The target was a septal ring lytic transglycosylase of the RlpA family from Azospirillaceae, possibly a single domain of the full protein. The binder was a nanobody (VHH) of 113 residues.

Target sequence: MRTILAVFAVLFATFQPSVAQESQSGTVQQQGEASYFRGGQDGNTKTATGEGVDPNGNTAASRDLPLGTEATVTNKETGQSTDVRINDRGPSRDDRVIDLSKKAAEDIGMEKTGTAPVTVEADPAKQKDPRTREALEQLGEKR

Starting nanobody: EVQLVESGGGVVQPGGSLRLSCVASRIFSNLLLMAWYRQTPGNQRDWLATILRGGSTNYADSVKGRFTVSRDNAKNTVYLQMNSLRPEDTALYYCRDNLNQYWGQGTLVTVSS

Predicted structure:
């Protein structure tokens, strides 16, 4: 009488696929033409934030971004970028997306052309004001 | 795709009021970043007001205090309330999704006595 015992070793390998596709709280992005404010050209002495107009500041006007937004503007022709704070409203013309200070325009190499195709990016995580951050987060949740 | 349809335009006397509506009538209308523009003949379209989905608003100086943009997200609708209307407010009024750059067809507002 021969009894053969078969031992089955069961290797339990738990490999859980880490499939966490997080919705990225994304940077808000706008594309279009930029223009810039030329110093000393108009009679407007205050911006929408109540500041004096300063062509040497790191500032810009936007129709859409909240006042106080920190944004990065990249000139698509030169590849150069600068950081601006949105402190004013406009531009009024539908063919423009942002109106830069003279300094910001110089930083991205558009002073000779007067206008340039740009990408405007606002990262909610970089905003100091929680109301600005929340507004941008809602925009960055786009599908 | 999104289709934007404006309504509420018409003829009104100076000092009067009108309320414009913009309805997204097709699939996936989040209306994240909506704006109103107007255009007179021979001119480009001028920005008037912007509203974000969360309710934040911006206005052009020319209409601040007279025009109010608002939204009803349940109806996928953005409104422009226009008060104290003047003859220079006579124009075609357009709704635009500024994020995706879609235009509506426009609604005519005429302010005349």
């Amino acid at each position: 009488m021969r009894t053969i015992l078969a031992v089955f070793a069961v290797l339990f390998a738990t490999f859980q696929p880490s499939v966490a596709q997080e919705s990225q709280s994304g940077t808000v992005q706008q594309q279009g033409e930029a223009s810039y404010f030329r110093g000393g050209q108009d009679g407007n002495t205050k911006t929408a934030t109540g500041e004096g107009v300063d062509p040497n500041g790191n500032t810009a006007a936007s129709r859409d971004l909240p006042l106080g937004t920190e944004a990065t503007v990249t000139n698509k022709e030169t590849g150069q970028s600068t950081d601006v704070r949105i402190n004013d409203r406009g531009p009024s013309r539908d063919d423009r997306v942002i109106d830069l200070s003279k300094k910001a325009a110089e930083d991205i190499g558009m002073e000779k052309t007067g206008t340039a195709p740009v990408t405007v990016e606002a990262d909610p995580a970089k905003q100091k004001d929680p109301r600005t951050r929340e507004a941008l987060e809602q925009l960055g949740e786009k599908r | 795709e999104v289709q934007l349809v404006e309504s509420g335009g018409g003829v009104v006397q100076p000092g009067g009021s009108l309320r414009l509506s913009c309805v997204a009538s097709r699939i996936f209308s989040n209306l994240l970043l909506m704006a109103w523009y107007r255009q007179t003949p021979g001119n480009q379209r001028d920005w008037l007001a912007t509203i974000l989905r969360g309710g934040s608003t911006n206005y052009a100086d020319s209409v601040k205090g007279r025009f109010t943009v608002s939204r009803d997200n349940a109806k996928n609708t953005v409104y422009l309330q226009m008060n104290s209307l003047r003859p220079e407010d006579t124009a075609l009024y357009y709704c635009r999704d500024n994020l995706n750059q879609y235009w509506g067809q426009g609604t005519l507002v005429t302010v005349s006595s």

The site on the target consisted mostly of loops, R63–P66, R89–D95 and E141–K142, bordered by strand residues Q29–Q31 and helical residues A135 and Q138–G140. Numbering is sequential along each chain and follows no antibody scheme.

All structures and effects on binding were computed, and none was measured. Each round was compared with the working design, the best sequence up to that point.

## Round 1: L99→F

Binder L99, in CDR3, only grazed target Q29 and K142. With L99→F, affinity was predicted to fall. The variant had no reliable pose, and such light contacts did little to explain the loss, though the loop may have accommodated a rigid ring poorly.

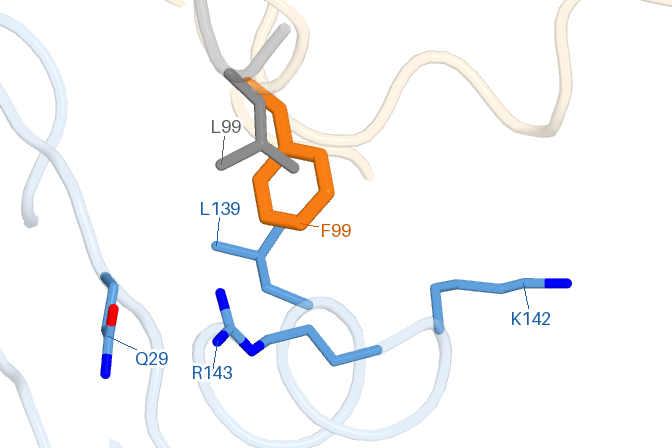
L99→F with target Q29 and K142, showing the old side chain in gray, the new one in orange and target residues in blue. Throughout, dashed lines are the polar contacts of just the one model drawn; the text goes by what most predictions agree on, which may be fewer bonds.

## Round 2: N58→L

In CDR2, binder N58 lay against target R63 and hydrogen-bonded to its backbone. The predicted effect of N58→L was reduced engagement, and the complex could not be modelled with confidence. Leucine is close to asparagine in size but has no polar side-chain atoms, so losing the bond was a likely cause.

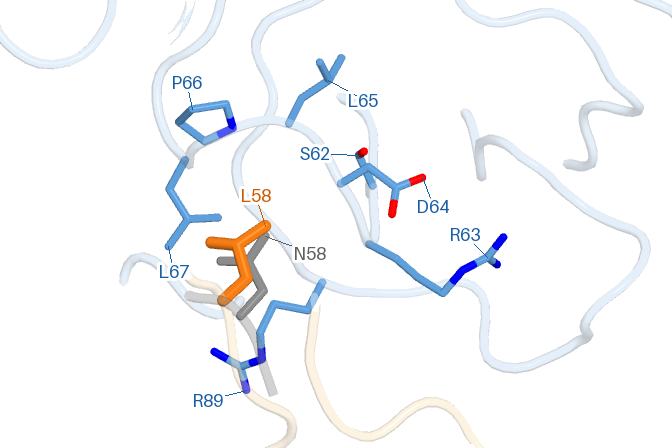
N58→L with target R63, D64, L65 and R89.

## Round 3: R96→L

Binder R96, at the base of CDR3, placed its positive charge near that of target R63. The R96→L form was predicted to perform worse than the working design. No dependable pose emerged. Removing a repulsion would ordinarily help, so the arginine may have had another role, perhaps supporting CDR3.

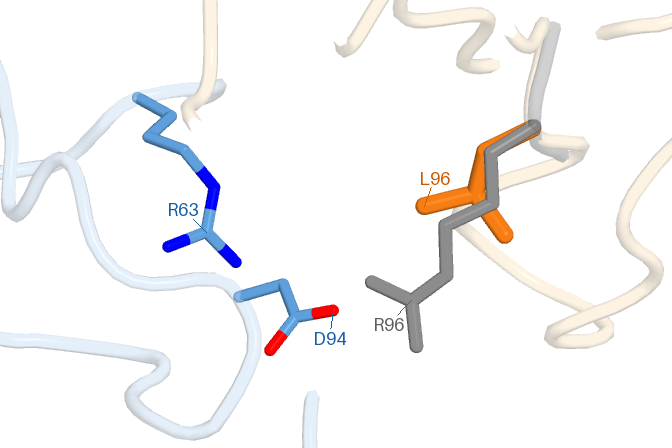
R96→L with target R63 and D94, the variant laid onto the earlier design's pose.

## Round 4: Y59→F/Q101→K

Binder Y59, in CDR2, brushed target R89, while Q101, in CDR3, hydrogen-bonded to the backbone of target Q31. The Y59→F/Q101→K variant looked like a weaker binder in the prediction, and its placement was uncertain. Lysine may have been unable to reproduce the glutamine's bond, but the loss of the tyrosine hydroxyl could also have mattered.

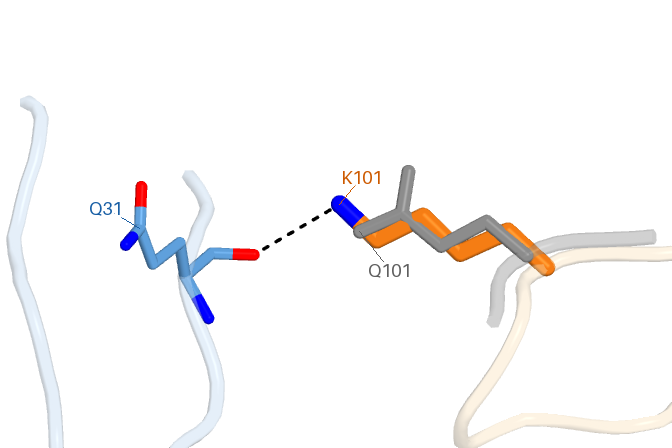
Q101→K with target Q31.

## Round 5: L32→V/N58→S

Binder L32, in CDR1, rested against target K142, and N58 bonded to the backbone of target R63. With L32→V/N58→S, predicted affinity fell, and the pose was unresolved. Both substitutions shortened a contacting side chain, so either might have left its partner out of reach.

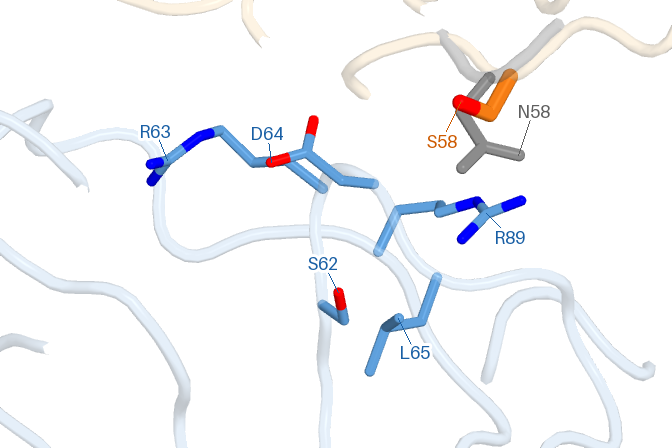
N58→S with target R63, D64 and R89.

## Round 6: L52→F/Y59→M

In the binder's CDR2, L52 made a hydrophobic contact with target L139, and Y59 lightly touched target R89. The computed effect of L52→F/Y59→M was poorer engagement, without a trustworthy pose. Phenylalanine may have fitted badly against the target's helix, although its effect could not be separated from that of the methionine.

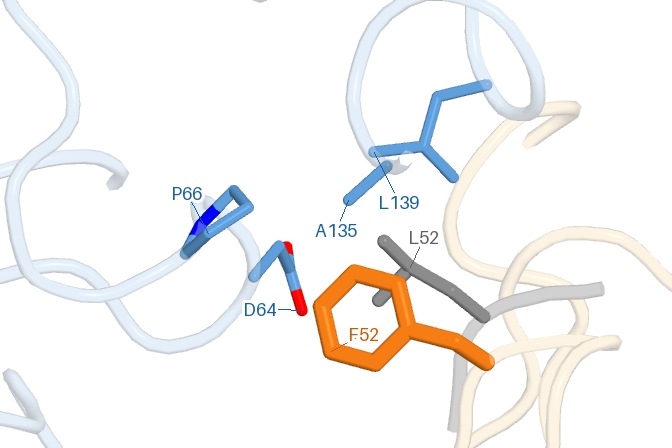
L52→F with target P66, A135 and L139.

## Round 7: L32→K

The working design was still the starting sequence, with binder L32 against target K142. The L32→K form was predicted to perform better and became the working design.

K32 lay along target L139 and hydrogen-bonded to the backbone of E141. Lysine probably suited this spot because its hydrocarbon stem can cover a leucine while its amino group reaches backbone carbonyls, which are often left free where a helix ends. Neither leucine nor valine could do both.

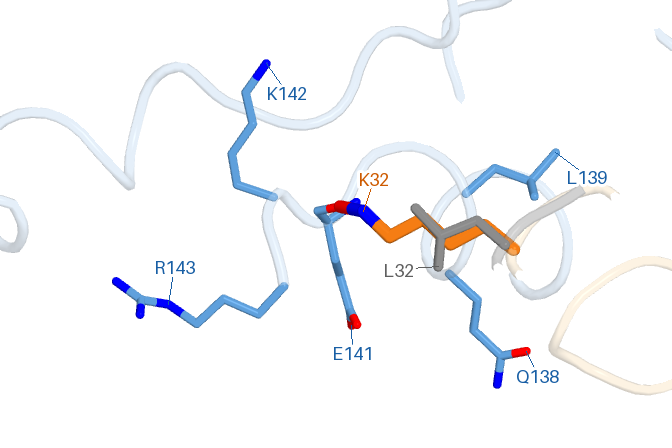
L32→K with target L139, E141 and K142.

## Round 8: T50→N/G54→N

Binder T50, in CDR2, sat against target D64 and hydrogen-bonded to both D64 and the backbone of R63. G54 bonded through its own backbone to target Q138. The T50→N/G54→N variant looked like a far weaker binder in the prediction and was dropped.

It had no credible pose. Asparagine at 50 may have misplaced the polar contacts, or a side chain at 54 may have disturbed a turn that relied on glycine's flexibility.

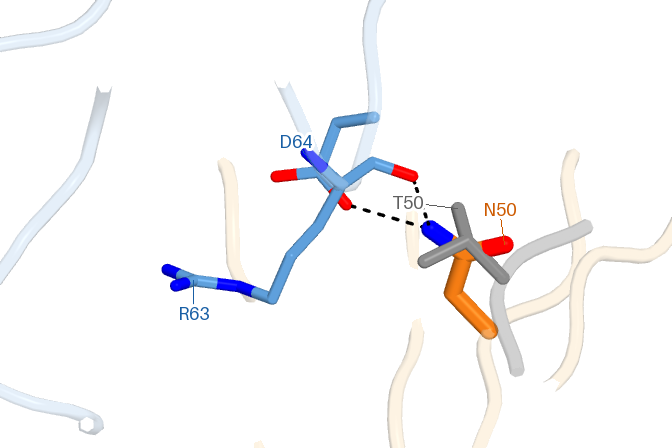
T50→N with target R63 and D64.

## Round 9: N30→S/L33→I

In the binder's CDR1, N30 had no consistent contact with the target, and L33 leaned on target D64. With N30→S/L33→I, predicted affinity rose sharply, and both substitutions entered the working design.

S30 likewise made no steady contact, and I33 still met D64. The visible gain was next door, where binder K32 added a hydrogen bond to the backbone of target L139. The pair may have settled CDR1 into a shape that presented the lysine better, but neither substitution was tested alone.

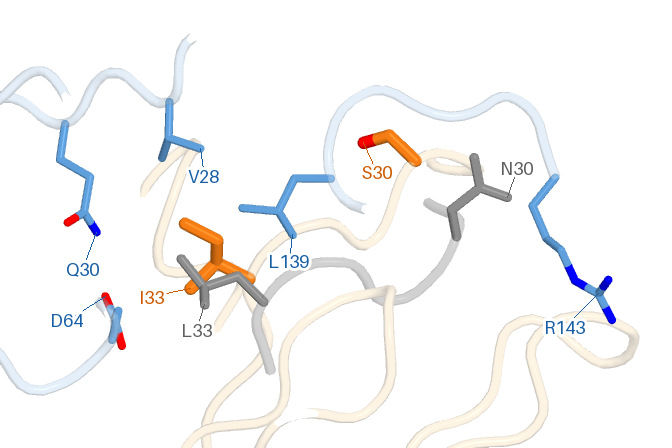
L33→I and N30→S with target Q30, D64 and L139.

## Round 10: T50→I

Binder T50 was nestled against target D64 and hydrogen-bonded to it. The predicted effect of T50→I was greatly reduced engagement, with no convincing pose. Isoleucine keeps threonine's branching but adds bulk and lacks the hydroxyl that can pair with a carboxylate. Since the variant with polar asparagine had also fared badly, this position probably required both small size and a precisely placed donor.

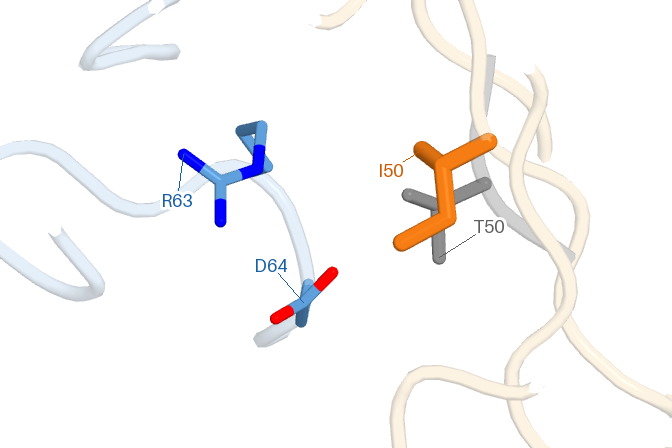
T50→I with target R63 and D64.

## Round 11: L52→M

Binder L52 now contacted both P66 and L139 on the target. The L52→M form was predicted to perform far worse than the working design. M52 touched the same residues, so the contacts did not explain the drop. Leucine's compact, branched shape may have fitted this patch better than flexible methionine or the earlier phenylalanine.

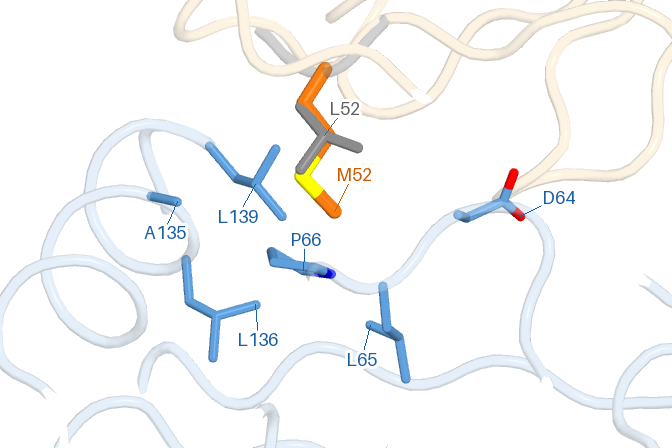
L52→M with target P66, A135 and L139.

## Round 12: N58→K

In the working design, binder N58 hydrogen-bonded to the backbones of target R63 and L65 and lay against R89. The N58→K variant looked like a much poorer binder in the prediction and could not be placed reliably. Lysine brought a positive charge near the target's arginines and, like leucine and serine before it, probably could not match the amide's fit to the backbone.

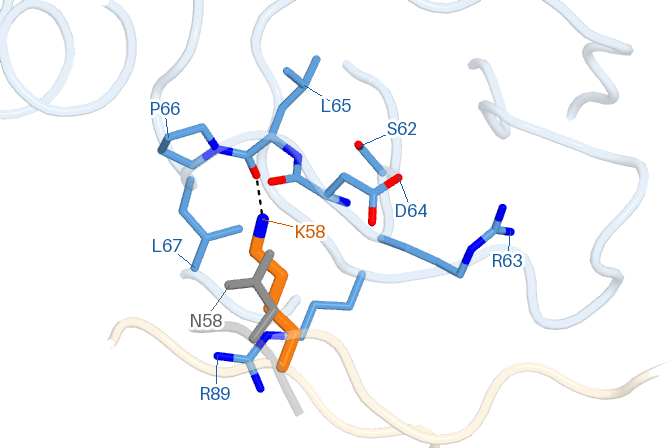
N58→K with target R63, L65 and R89.

## Round 13: Y59→F/N98→R

Binder Y59 made a backbone hydrogen bond to target R89, and N98, in CDR3, pressed against and hydrogen-bonded to target D64. With Y59→F/N98→R, predicted affinity fell steeply, leaving the pose in doubt. Arginine can pair with aspartate, but here it may have been too long, or too close to target R63. Y59→F had also been part of an earlier loss, so neither substitution could be singled out.

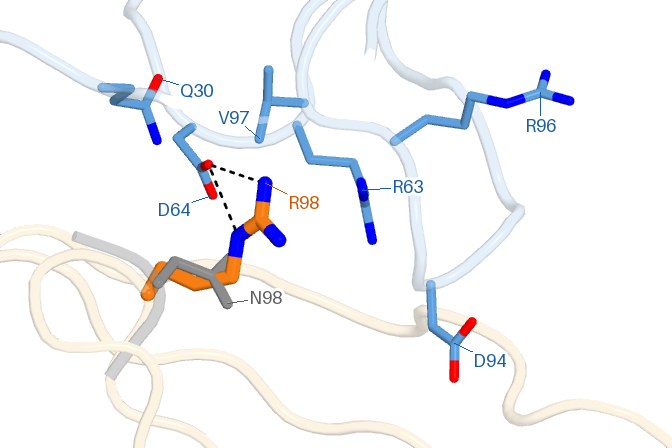
N98→R with target R63, D64 and D94.

## Round 14: L52→E

Binder L52 covered the nonpolar side chains of target P66 and L139. The computed effect of L52→E was a large loss of engagement, and no reliable complex was obtained. Burying a carboxylate on this patch, near target D64, was probably costly. The methionine result suggested that shape mattered here as well as hydrophobicity.

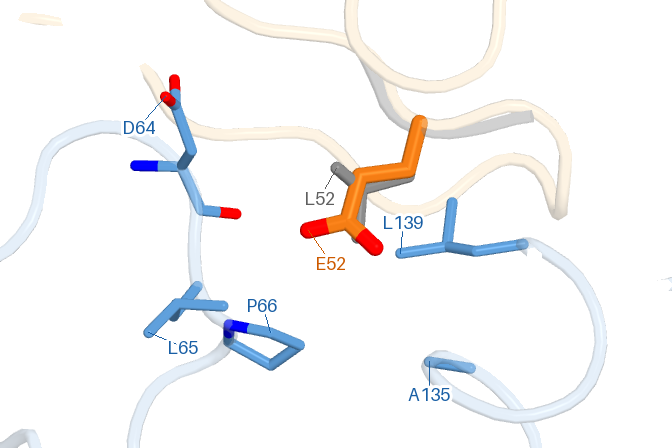
L52→E with target D64, P66 and L139, the variant laid onto the earlier design's pose.

## Round 15: S56→I

Binder S56, in CDR2, made only glancing contact with target A135. The S56→I form was predicted to perform better than the working design and replaced it. I56 lightly touched both P66 and A135 on the target. It may have extended the nonpolar cover provided by binder L52, though contacts this faint explained the gain only in part.

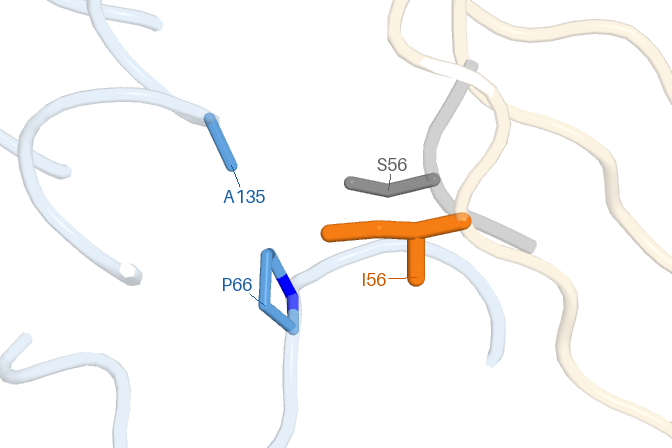
S56→I with target P66 and A135.

## Round 16: F28→H/I33→L

In the binder's CDR1, F28 had no lasting target contact, while I33 rested on target D64 and L139. The F28→H/I33→L variant looked like a weaker binder in the prediction and was not kept. H28 made no steady contact either, and L33 retained the same partners, leaving the loss unexplained. A preference for isoleucine would agree with round 9, but histidine could equally have unsettled the loop.

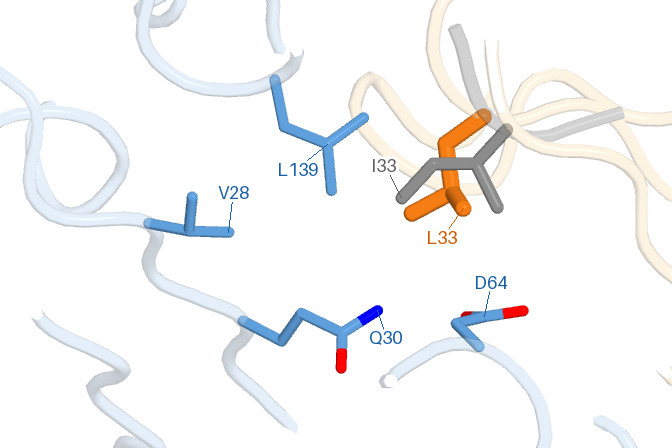
I33→L with target D64 and L139.

## Round 17: R53→Y/N58→Y

In the binder's CDR2, R53 skimmed target Q138, L139 and E141, while N58 bonded to the backbone of target R63 and contacted R89. With R53→Y/N58→Y, predicted affinity dropped greatly.

Y53 only grazed target L139. Y58 lay against target D64, L65 and R89 but lacked the bond to R63, and binder G54 lost its bond to target Q138. The rings, singly or together, may have displaced CDR2, with the added packing failing to repay the lost hydrogen bonds.

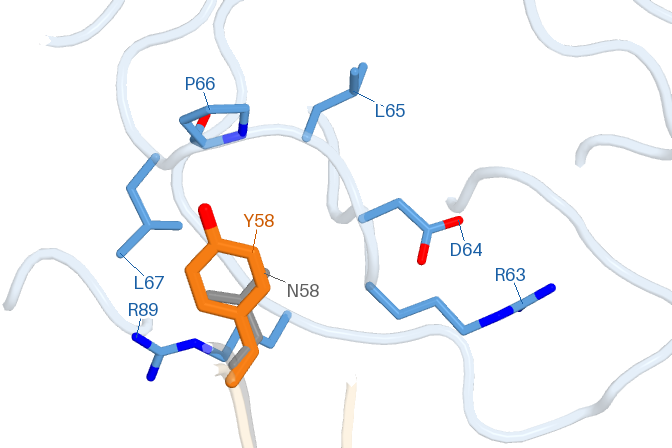
N58→Y with target R63, D64, L65 and R89.

## The resulting design

The best design came from round 15 and carried N30→S/L32→K/L33→I/S56→I. It was predicted to bind far better than the starting nanobody, with a confidently modelled interface.

Final sequence: EVQLVESGGGVVQPGGSLRLSCVASRIFSSLKIMAWYRQTPGNQRDWLATILRGGITNYADSVKGRFTVSRDNAKNTVYLQMNSLRPEDTALYYCRDNLNQYWGQGTLVTVSS

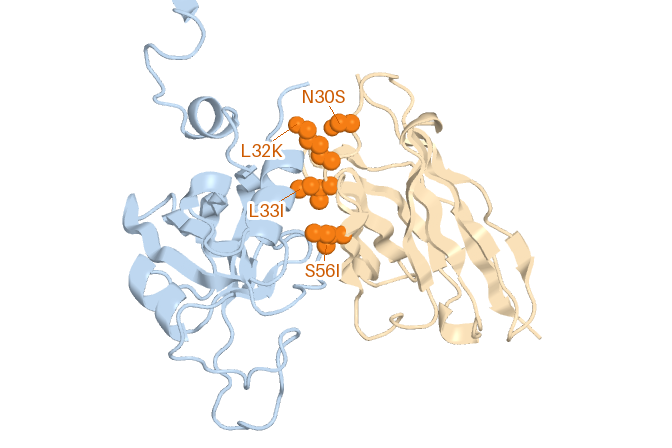
The whole final complex, with the target in pale blue, the binder in pale orange and the side chains that differ from the start as orange spheres.

## What the predictions favored

At target R63 and D64, the predictions favored compact, neutral hydrogen-bonding side chains: binder T50, N58 and N98. Every variant that changed one of them lost ground, although N98 was changed only in a pair.

Along the target's helix and P66, they favored leucine at binder 52, isoleucine at the edge at 56, and lysine at 32 to cover L139 and reach the backbone at the helix end. Binder S30 and I33 were supported as a pair. Binder G54 and Q101 supplied bonds to target Q138 and Q31, but neither was tested alone.

The binder's framework carried the rest. Y37 bonded to target R63, while Y37, R45 and W103 surrounded target D94. Binder Q44 bonded to target R93, and D46 and W47 to target S92, with W47 also covering R63 and R89. These positions were never varied, so their importance was inferred from the modelled structure.

The predictions argued against bulky, charged or purely nonpolar replacements around target R63 and D64, against even a similar hydrophobic side chain at binder 52, and against phenylalanine at 99. They also favored keeping binder R96 over leucine, despite the like charge beside it.